# Editing a nanobody against a YybH family protein

The target is a YybH family protein from Haloferacales.

Target sequence: MTTIDTALQRRLDQVGDVLTSQDAERTGDLYTRDGQLMPPGSDFVRGREAVVDFWYGVVESGVETIDIETVEVEGHGSWAVRVGVATLADADGETLDRVKFIEVWKREDDEWRIHHDIWNSNEPTGQ

Starting nanobody, numbered sequentially rather than by an antibody scheme: QVQLVESGGGLVQAGGSLRLSCAASGRTLSGFNMGWFRQAPGKEREIVGAIIPFVGRIYYADSVRGRVTISRDYAQNTVYLQMNSLKPEDTAVYYCAANFRYNPKDPFRPEDADYWGQGTQVTVSS

Predicted starting complex, target first:
């Protein structure tokens, strides 16, 4: 069994709250300088500034909470991979989406940060 | 602060095509829900279609399904509406909207969007 770094576990536990905080500095610090998102139906979102802008838009468009369940985490040296499921909900508690994801984590400047973040919906395509 | 400016409207014959553009400034819109709405004379504003970036889905109103395509250019911070097979009933002022609330169970409402462009006129002659 792989024992997870305590510092990594703390960062993993923060993700949902940080992403919905609307705090650009905290959100940016969650990602590496060259970090990127791979949202479904679009091209890459590359770099810390673009990643922060993406999450800002998501939250401003009605996402109130992101509840993350870790399925597995595997770490090796300065790298780790988290597989999980996230539930996005609005201010009324209505579920907006459920997704599965992979995060690639990397130590940068002695901090654990997300380097790659990809997800897709568990819900059927609506149209 | 987000500003939206539509362009590309004009007069076109029935059966023709137009591409509308919505240039955004003030903020990158990659994560924002974006939509196109239209308002014909004497009618209420209605949805044409919407992009929901987190979910990766594009919704089209039934009245235009199969005839329009919404796309984005992230580098130019611009959203497009390609309209084909235009009909006289497509005559309207077309508006770009951003930062509207998404609910997969309810239709979008014009009053829910925080940012609206000034609109661009599309006139389809018979």
């Amino acid at each position: 069994m792989t024992t997870i770094d305590t510092a990594l576990q703390r960062r993993l536990d923060q993700v949902g709250d940080v992403l919905t905080s609307q705090d650009a500095e905290r959100t940016g610090d969650l990602y590496t300088r060259d970090g990127q998102l791979m949202p479904p139906g679009s091209d890459f979102v590359r770099g810390r500034e673009a990643v922060v802008d993406f999450w800002y838009g998501v939250v401003e468009s009605g996402v109130e909470t992101i509840d993350i369940e870790t399925v597995e985490v595997e770490g090796h040296g300065s790298w780790a991979v988290r597989v999980g499921v996230a539930t996005l909900a609005d201010a009324d508690g209505e579920t907006l989406d459920r997704v599965k994801f992979i995060e690639v984590w990397k130590r940068e400047d002695d901090e654990w940060r997300i380097h790659h973040d990809i997800w897709n919906s568990n819900e059927p395509t609506g149209q | 602060q987000v500003q939206l400016v539509e362009s590309g409207g004009g007069l076109v014959q029935a059966g023709g095509s137009l591409r509308l553009s919505c240039a955004a400034s003030g903020r990158t819109l990659s994560g924002f829900n974006m939509g196109w709405f239209r308002q014909a004379p004497g009618k209420e504003r209605e949805i044409v279609g919407a992009i929901i970036p987190f979910v990766g889905r594009i919704y089209y109103a039934d009245s235009v399904r199969g005839r329009v395509t919404i796309s984005r250019d992230y580098a130019q911070n611009t959203v497009y509406l390609q309209m084909n097979s235009l009909k006289p009933e497509d005559t309207a002022v077309y508006y770009c909207a951003a930062n509207f609330r998404y609910n997969p169970k309810d239709p979008f409402r014009p009053e829910d969007a925080d940012y609206w462009g000034q609109g661009t006129q599309v006139t389809v002659s018979s």

All structures and binding changes here are computed predictions, not lab measurements.

## CDR1 and the target helix

The first variant combines R27Y, S30N, G31I and F100L. Binder Arg27 forms a salt bridge with target Asp53, Gly31 shares a backbone hydrogen bond with target Val58, and Ser30 and Phe100 only graze the surface. Edited this way, the binder is predicted to bind much less strongly. Ile31 meets target Asp53 and Phe54, and Asn30 bonds to a nearby target loop, but the salt bridge and the Val58 bond disappear, suggesting that CDR1 is displaced.

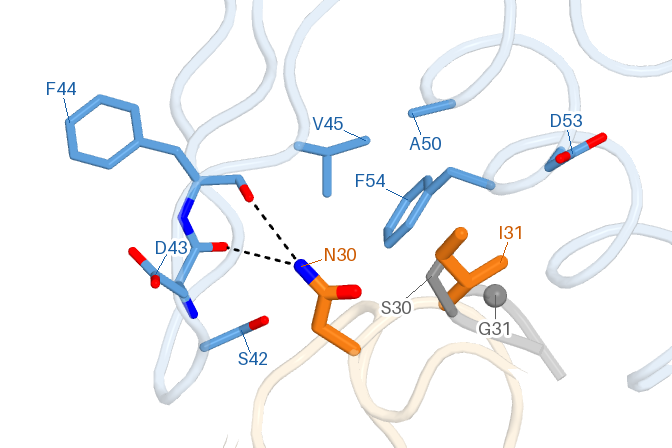
G31I and S30N near target Asp43, Phe44, Asp53 and Phe54, with old side chains gray, new ones orange and target residues blue. Throughout, dashed lines are the polar contacts of just the one model drawn; some don't hold up in repeat predictions, and the text doesn't count them.

G31A alone adds a methyl group to the residue that bonds to target Val58. The verdict is a large predicted loss. No reliable pose emerges, but so close an approach between backbones probably leaves room only for glycine.

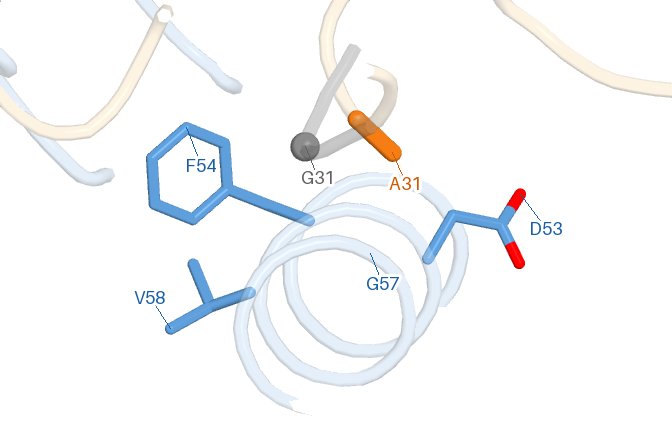
G31A beside target Asp53, Phe54, Gly57 and Val58.

N33F replaces binder Asn33, which rests against target Ser61 and bonds to it through the backbone. This variant is predicted to perform far worse than the baseline, still the starting design. Its placement is uncertain, so crowding by the ring is only a plausible explanation.

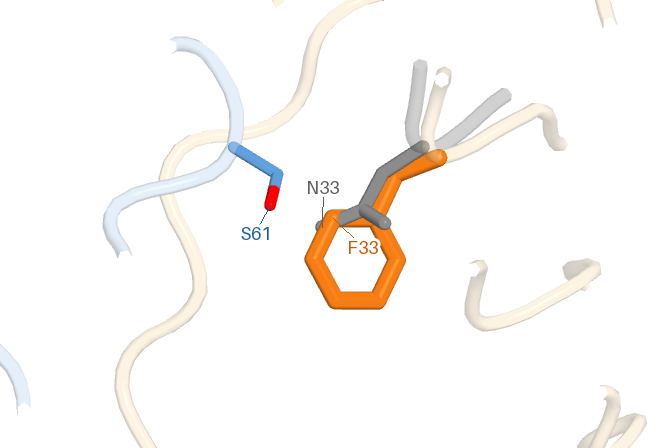
N33F beside target Ser61.

S30I and V55T change binder Ser30, which skims target Ala50, Asp53 and Phe54, and Val55, which lies against target Asp97. The pair is predicted to enhance affinity and becomes the baseline. Ile30 settles onto target Val45, Asp53 and Phe54, while Thr55 keeps the Asp97 contact. Covering the nonpolar patch may help, as may a more polar neighbor for the aspartate, but neither edit is tested alone.

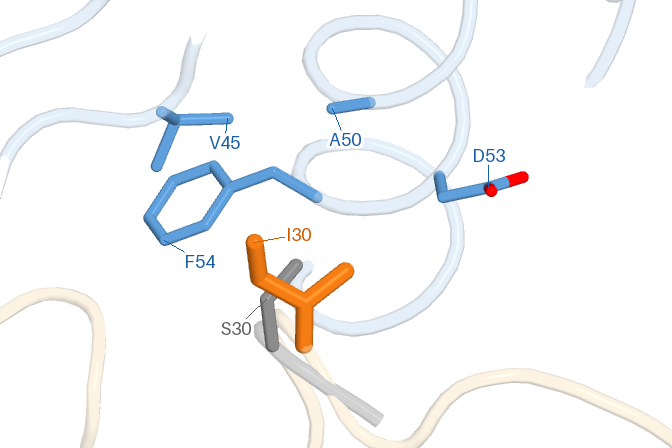
S30I among target Val45, Ala50, Asp53 and Phe54.

## CDR3 near target Ser61

F100I and N103S alter binder Phe100, which brushes target Ser61, and Asn103, which has no lasting contact. With these edits the binder is expected to bind about as strongly, and the baseline stays. Neither replacement engages the target further, consistent with peripheral roles.

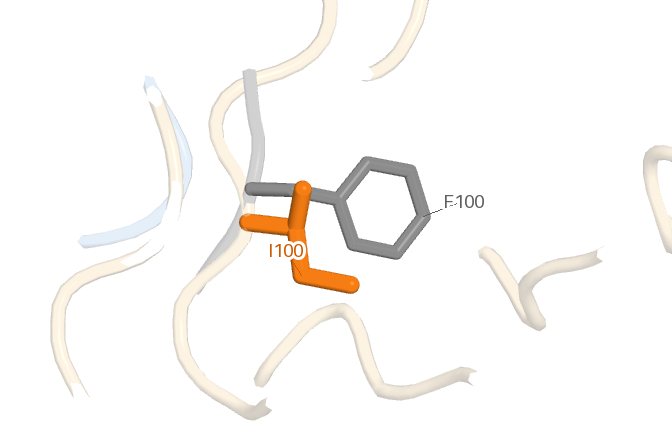
F100I, with no target residue near enough to draw.

N99G removes a binder side chain that touches target Glu60 and hydrogen-bonds to Ser61. The verdict is a predicted gain, and the edit is carried forward. Gly99 makes little contact, but binder Arg101 trades its bond to the target Glu60 backbone for a salt bridge with Asp90 and contact with Leu96. Glycine may give CDR3 the room or flexibility to settle more favorably.

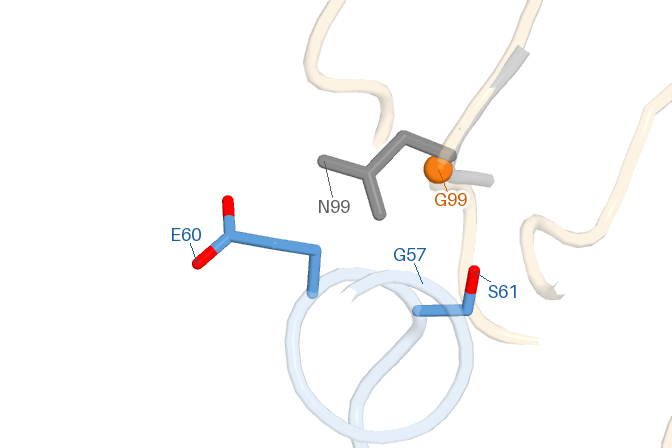
N99G near target Gly57, Glu60 and Ser61.

## CDR2, the hydrophobic pocket and the adjoining helix

G56R and N103R put arginines at binder Gly56, just touching target Pro40 and Gly41, and Asn103, now grazing target Glu94. The variant is predicted to fare far worse than the baseline. Arg56 presses against that Pro40 loop, and Arg103 pairs with target Asp90, but binder Arg101 loses its packing there and Ile30 leaves target Asp53. The new contacts seem to come at the expense of established ones.

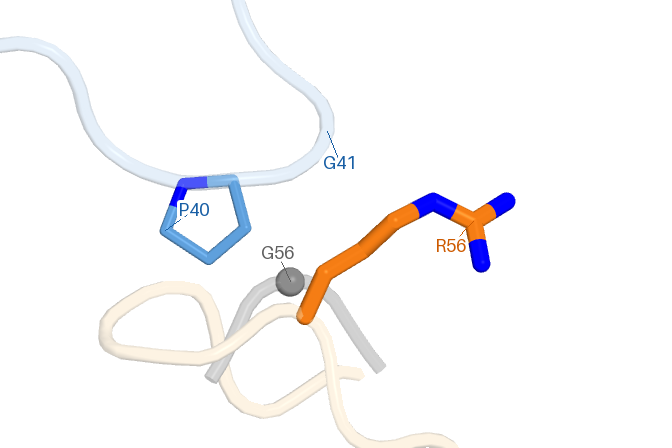
G56R beside target Pro40 and Gly41.

P53R and F54Y change adjacent CDR2 residues. Binder Pro53 lightly touches target Pro39, Pro40 and Phe54, while the binder's own Phe54 fills a pocket of target Trp55, Val58, Leu88, Val99 and Trp119. The edits are predicted to reduce affinity sharply. No dependable pose results, though burying a charge or a hydroxyl in such nonpolar surroundings could be costly.

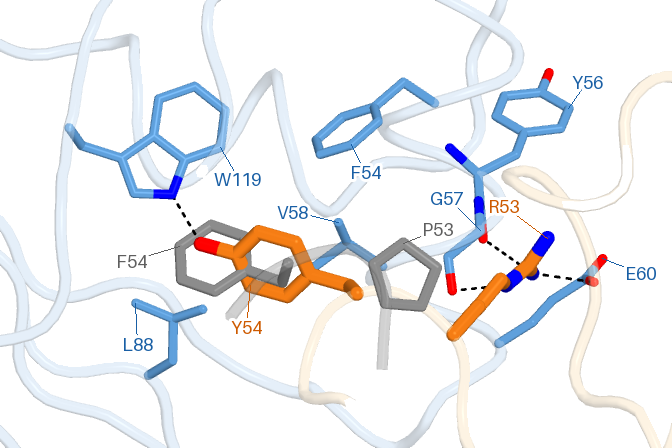
F54Y and P53R near target Phe54, Val58, Leu88 and Trp119.

F32P and N33L replace binder Phe32, which lies across target Tyr56, Gly57 and Glu60, and Asn33, the partner of target Ser61. So edited, the binder is expected to bind much less strongly. It cannot be placed with confidence. Proline may distort CDR1, and leucine may be a poor substitute for a polar amide.

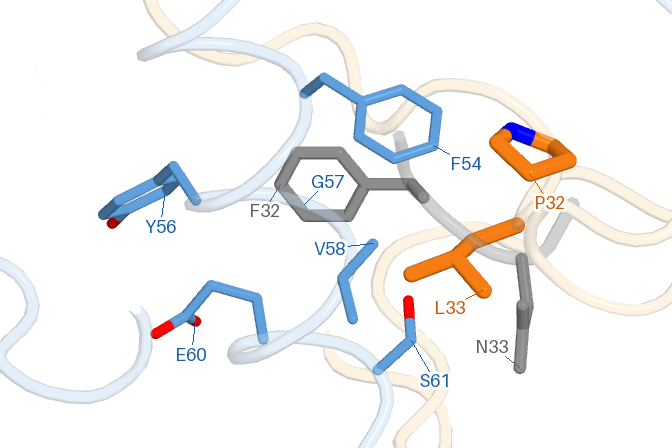
F32P and N33L, laid onto the earlier design's pose, near target Tyr56, Gly57, Glu60 and Ser61.

F54I exchanges the binder's pocket-filling ring for a branched aliphatic side chain. The predicted verdict is neutral, and the edit is not kept. Ile54 retains most pocket contacts and the backbone hydrogen bond to target Trp119, touching target Phe54 in place of Val99. The pocket apparently does not require an aromatic ring.

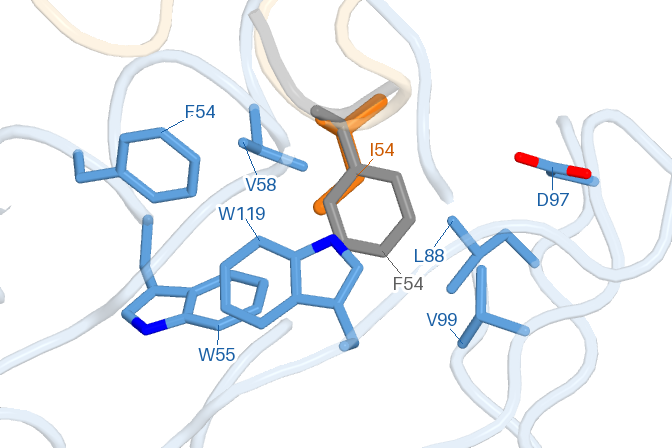
F54I among target Phe54, Trp55, Val58, Leu88, Val99 and Trp119.

## Target Glu60 and the acids from Asp90 to Asp97

The next variant combines F32Y, F54I, Y102E and D114K. Binder Phe32 lies on the helix, Phe54 occupies the pocket, Tyr102 brushes target Leu96, and Asp114 sits near the like charge of target Glu60. It is predicted to outperform the baseline, and all four edits are carried forward. Lys114 forms a salt bridge with target Glu60 and Tyr32 hydrogen-bonds to it, while Ile54 holds the pocket and Glu102 stays marginal. Turning repulsion into attraction is a likely reason, although no single edit can be credited.

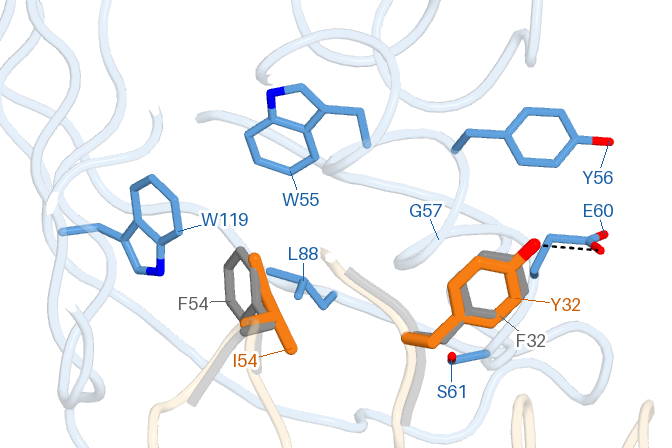
F54I and F32Y with target Trp55, Gly57, Glu60, Leu88 and Trp119.

N33I, R101T, N103A and Y115L come together. Binder Asn33 contacts target Ser61, Arg101 pairs with target Asp90 and Asp92, Asn103 has no stable partner, and Tyr115 hydrogen-bonds to target Glu60. The set is predicted to reduce affinity greatly. Ile33 keeps the Ser61 contacts, but the Arg101 salt bridges vanish, as do both tyrosine bonds to Glu60. These losses may add up, or isoleucine may suit position 33 poorly despite its contacts.

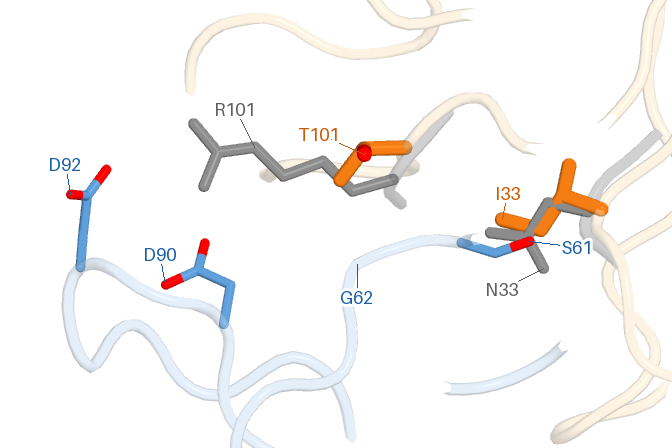
R101T and N33I near target Ser61, Gly62, Asp90 and Asp92.

R57K and K114M alter two salt bridges: binder Arg57 pairs with target Asp97 while bonding to Ser121, and binder Lys114 pairs with target Glu60. With these edits the binder is predicted to bind less strongly. Lys57 scarcely reaches the target, and Met114 touches Glu60 without a complementary charge. Lysine probably lacks the reach and bonding geometry of arginine, though either edit could account for the drop.

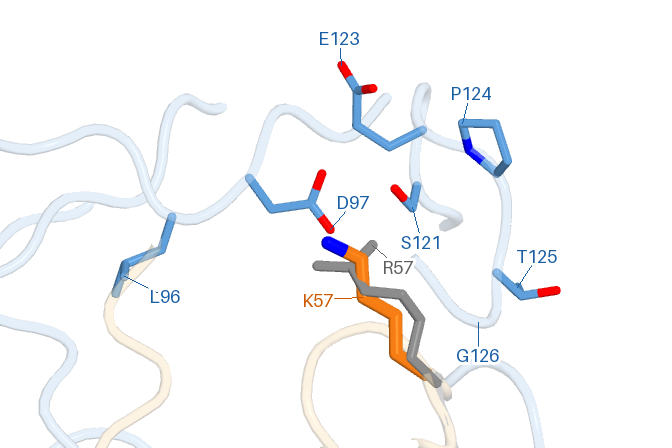
R57K near target Leu96, Asp97, Ser121 and Thr125.

## The helix face and its flanking loops

T28Y and G56Q enlarge binder Thr28, which rests on target Asp53, and Gly56, which skims target Pro40. The verdict is a large predicted loss. Tyr28 still meets Asp53 and Gln56 bonds to the target Gly41 backbone, while binder Arg72 loses its own bond there. As in the G56R variant, binder Ile30 parts from Asp53, suggesting that a side chain at position 56 shifts the binder.

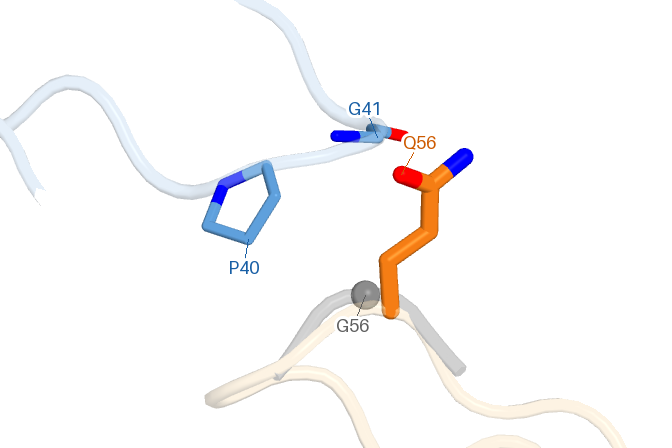
G56Q beside target Pro40 and Gly41.

T28H and R101N change the same threonine and the binder arginine paired with target Asp90 and Asp92. The variant is predicted to perform on par with the baseline and is not adopted. Both new residues make only faint contact. At target Glu60, binder Tyr115 loses its bond and Lys114 swaps its salt bridge for a bond to the backbone. The contacts do not explain this tolerance, but it argues against blaming the earlier R101T variant's drop on lost salt bridges alone.

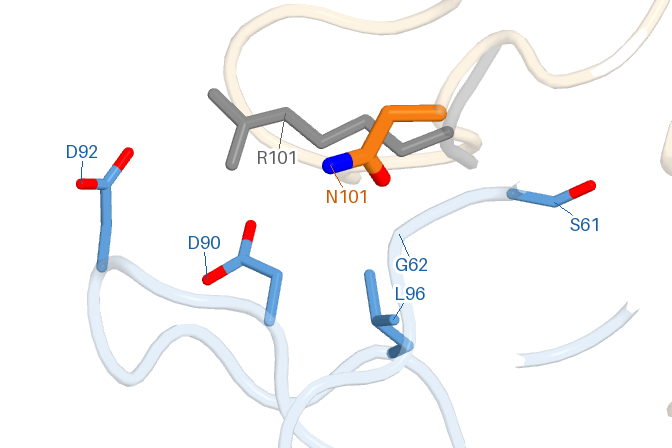
R101N near target Ser61, Gly62, Asp90, Asp92 and Leu96.

T28V and F100Y remove a hydroxyl from binder Thr28, on target Asp53, and add one to Phe100, at the fringe of target Ser61. They are predicted to preserve affinity, and the baseline stands. Both positions keep their contacts, so neither hydroxyl seems important. Binder Lys105 loses a salt bridge to target Glu94 at no evident cost.

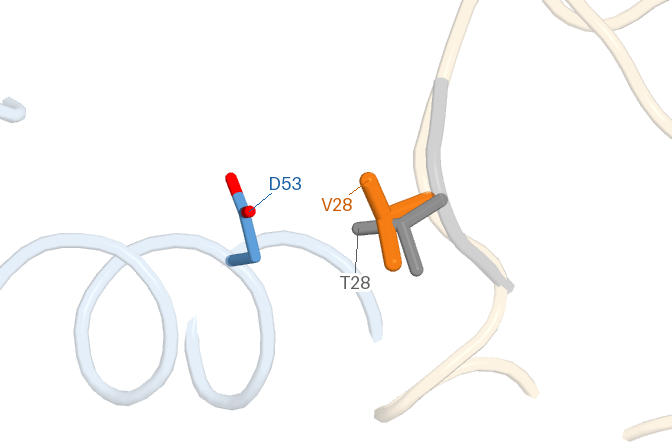
T28V beside target Asp53.

Y32N, P53L, T55D and Y59R span two loops. Binder Tyr32 bonds to target Glu60, Pro53 grazes the target's Pro40 loop, Thr55 touches target Asp97, and Tyr59 lies against target Gln127. The edited binder is expected to bind far less strongly. Asn32 and Arg59 disengage, Leu53 pushes against the helix, and Asp55 faces the like charge of Asp97. Repulsion, crowding and lost contacts could all contribute.

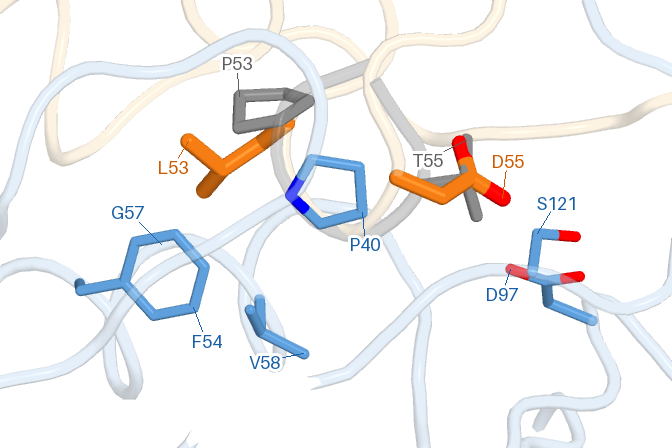
P53L and T55D near target Pro40, Phe54, Gly57, Val58 and Asp97.

Y32S and N33L replace binder Tyr32, which covers target Gly57 and Glu60, and Asn33, on target Ser61. The verdict is a large predicted loss. Ser32 still bonds to Glu60 but lacks the ring's packing, Leu33 loses the backbone bond to Ser61, and binder Arg101 leaves its aspartate partners. A hydroxyl alone may not replace tyrosine, though N33L could also be responsible.

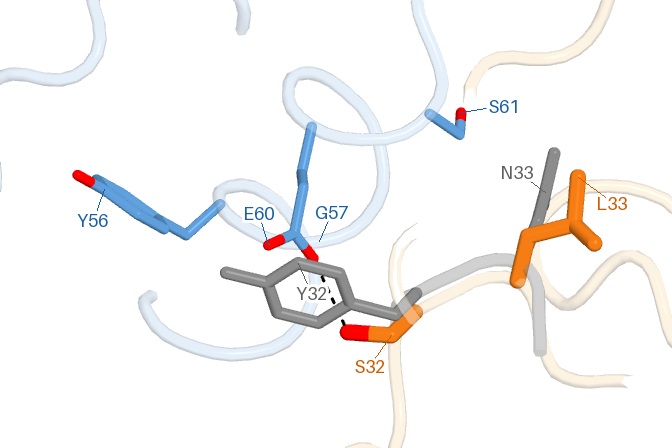
Y32S and N33L near target Tyr56, Gly57, Glu60 and Ser61.

## The whole interface

The best design carries S30I, F32Y, F54I, V55T, N99G, Y102E and D114K. It is predicted to bind far better than the start, with a confidently modelled interface.

Final sequence: QVQLVESGGGLVQAGGSLRLSCAASGRTLIGYNMGWFRQAPGKEREIVGAIIPITGRIYYADSVRGRVTISRDYAQNTVYLQMNSLKPEDTAVYYCAAGFRENPKDPFRPEDAKYWGQGTQVTVSS

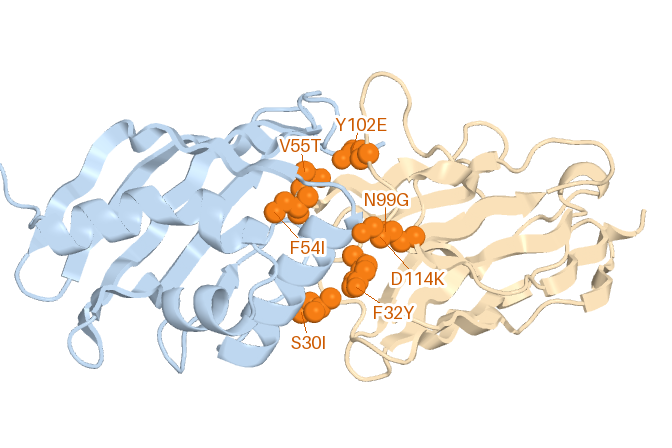
The final complex, with the target pale blue, the binder pale orange and side chains that differ from the start as orange spheres.

The predictions favor a binder whose CDR1 fits closely along the target helix, with nonpolar Ile30, tiny Gly31, an aromatic ring at 32 and Asn33. In CDR2, they favor a hydrophobic residue at 54, either phenylalanine or isoleucine, for the pocket around target Trp55 and Trp119. In CDR3, glycine is preferred to asparagine at 99.

Around this core the target is acidic, and the favored combinations answer it with positive charges and hydrogen-bond donors: binder Arg57 for target Asp97, and binder Tyr32 and Lys114 for target Glu60. Not every salt bridge appears essential, and binder positions 28, 100, 101 and 103 tolerate some substitutions.

The predictions argue most directly against a side chain at binder position 31 or phenylalanine at 33, where every other replacement tried also accompanies a large loss. On the weaker evidence of combined edits, they also disfavor bulk at 53 or 56, losing the ring at 32, and an acid facing target Glu60 or Asp97.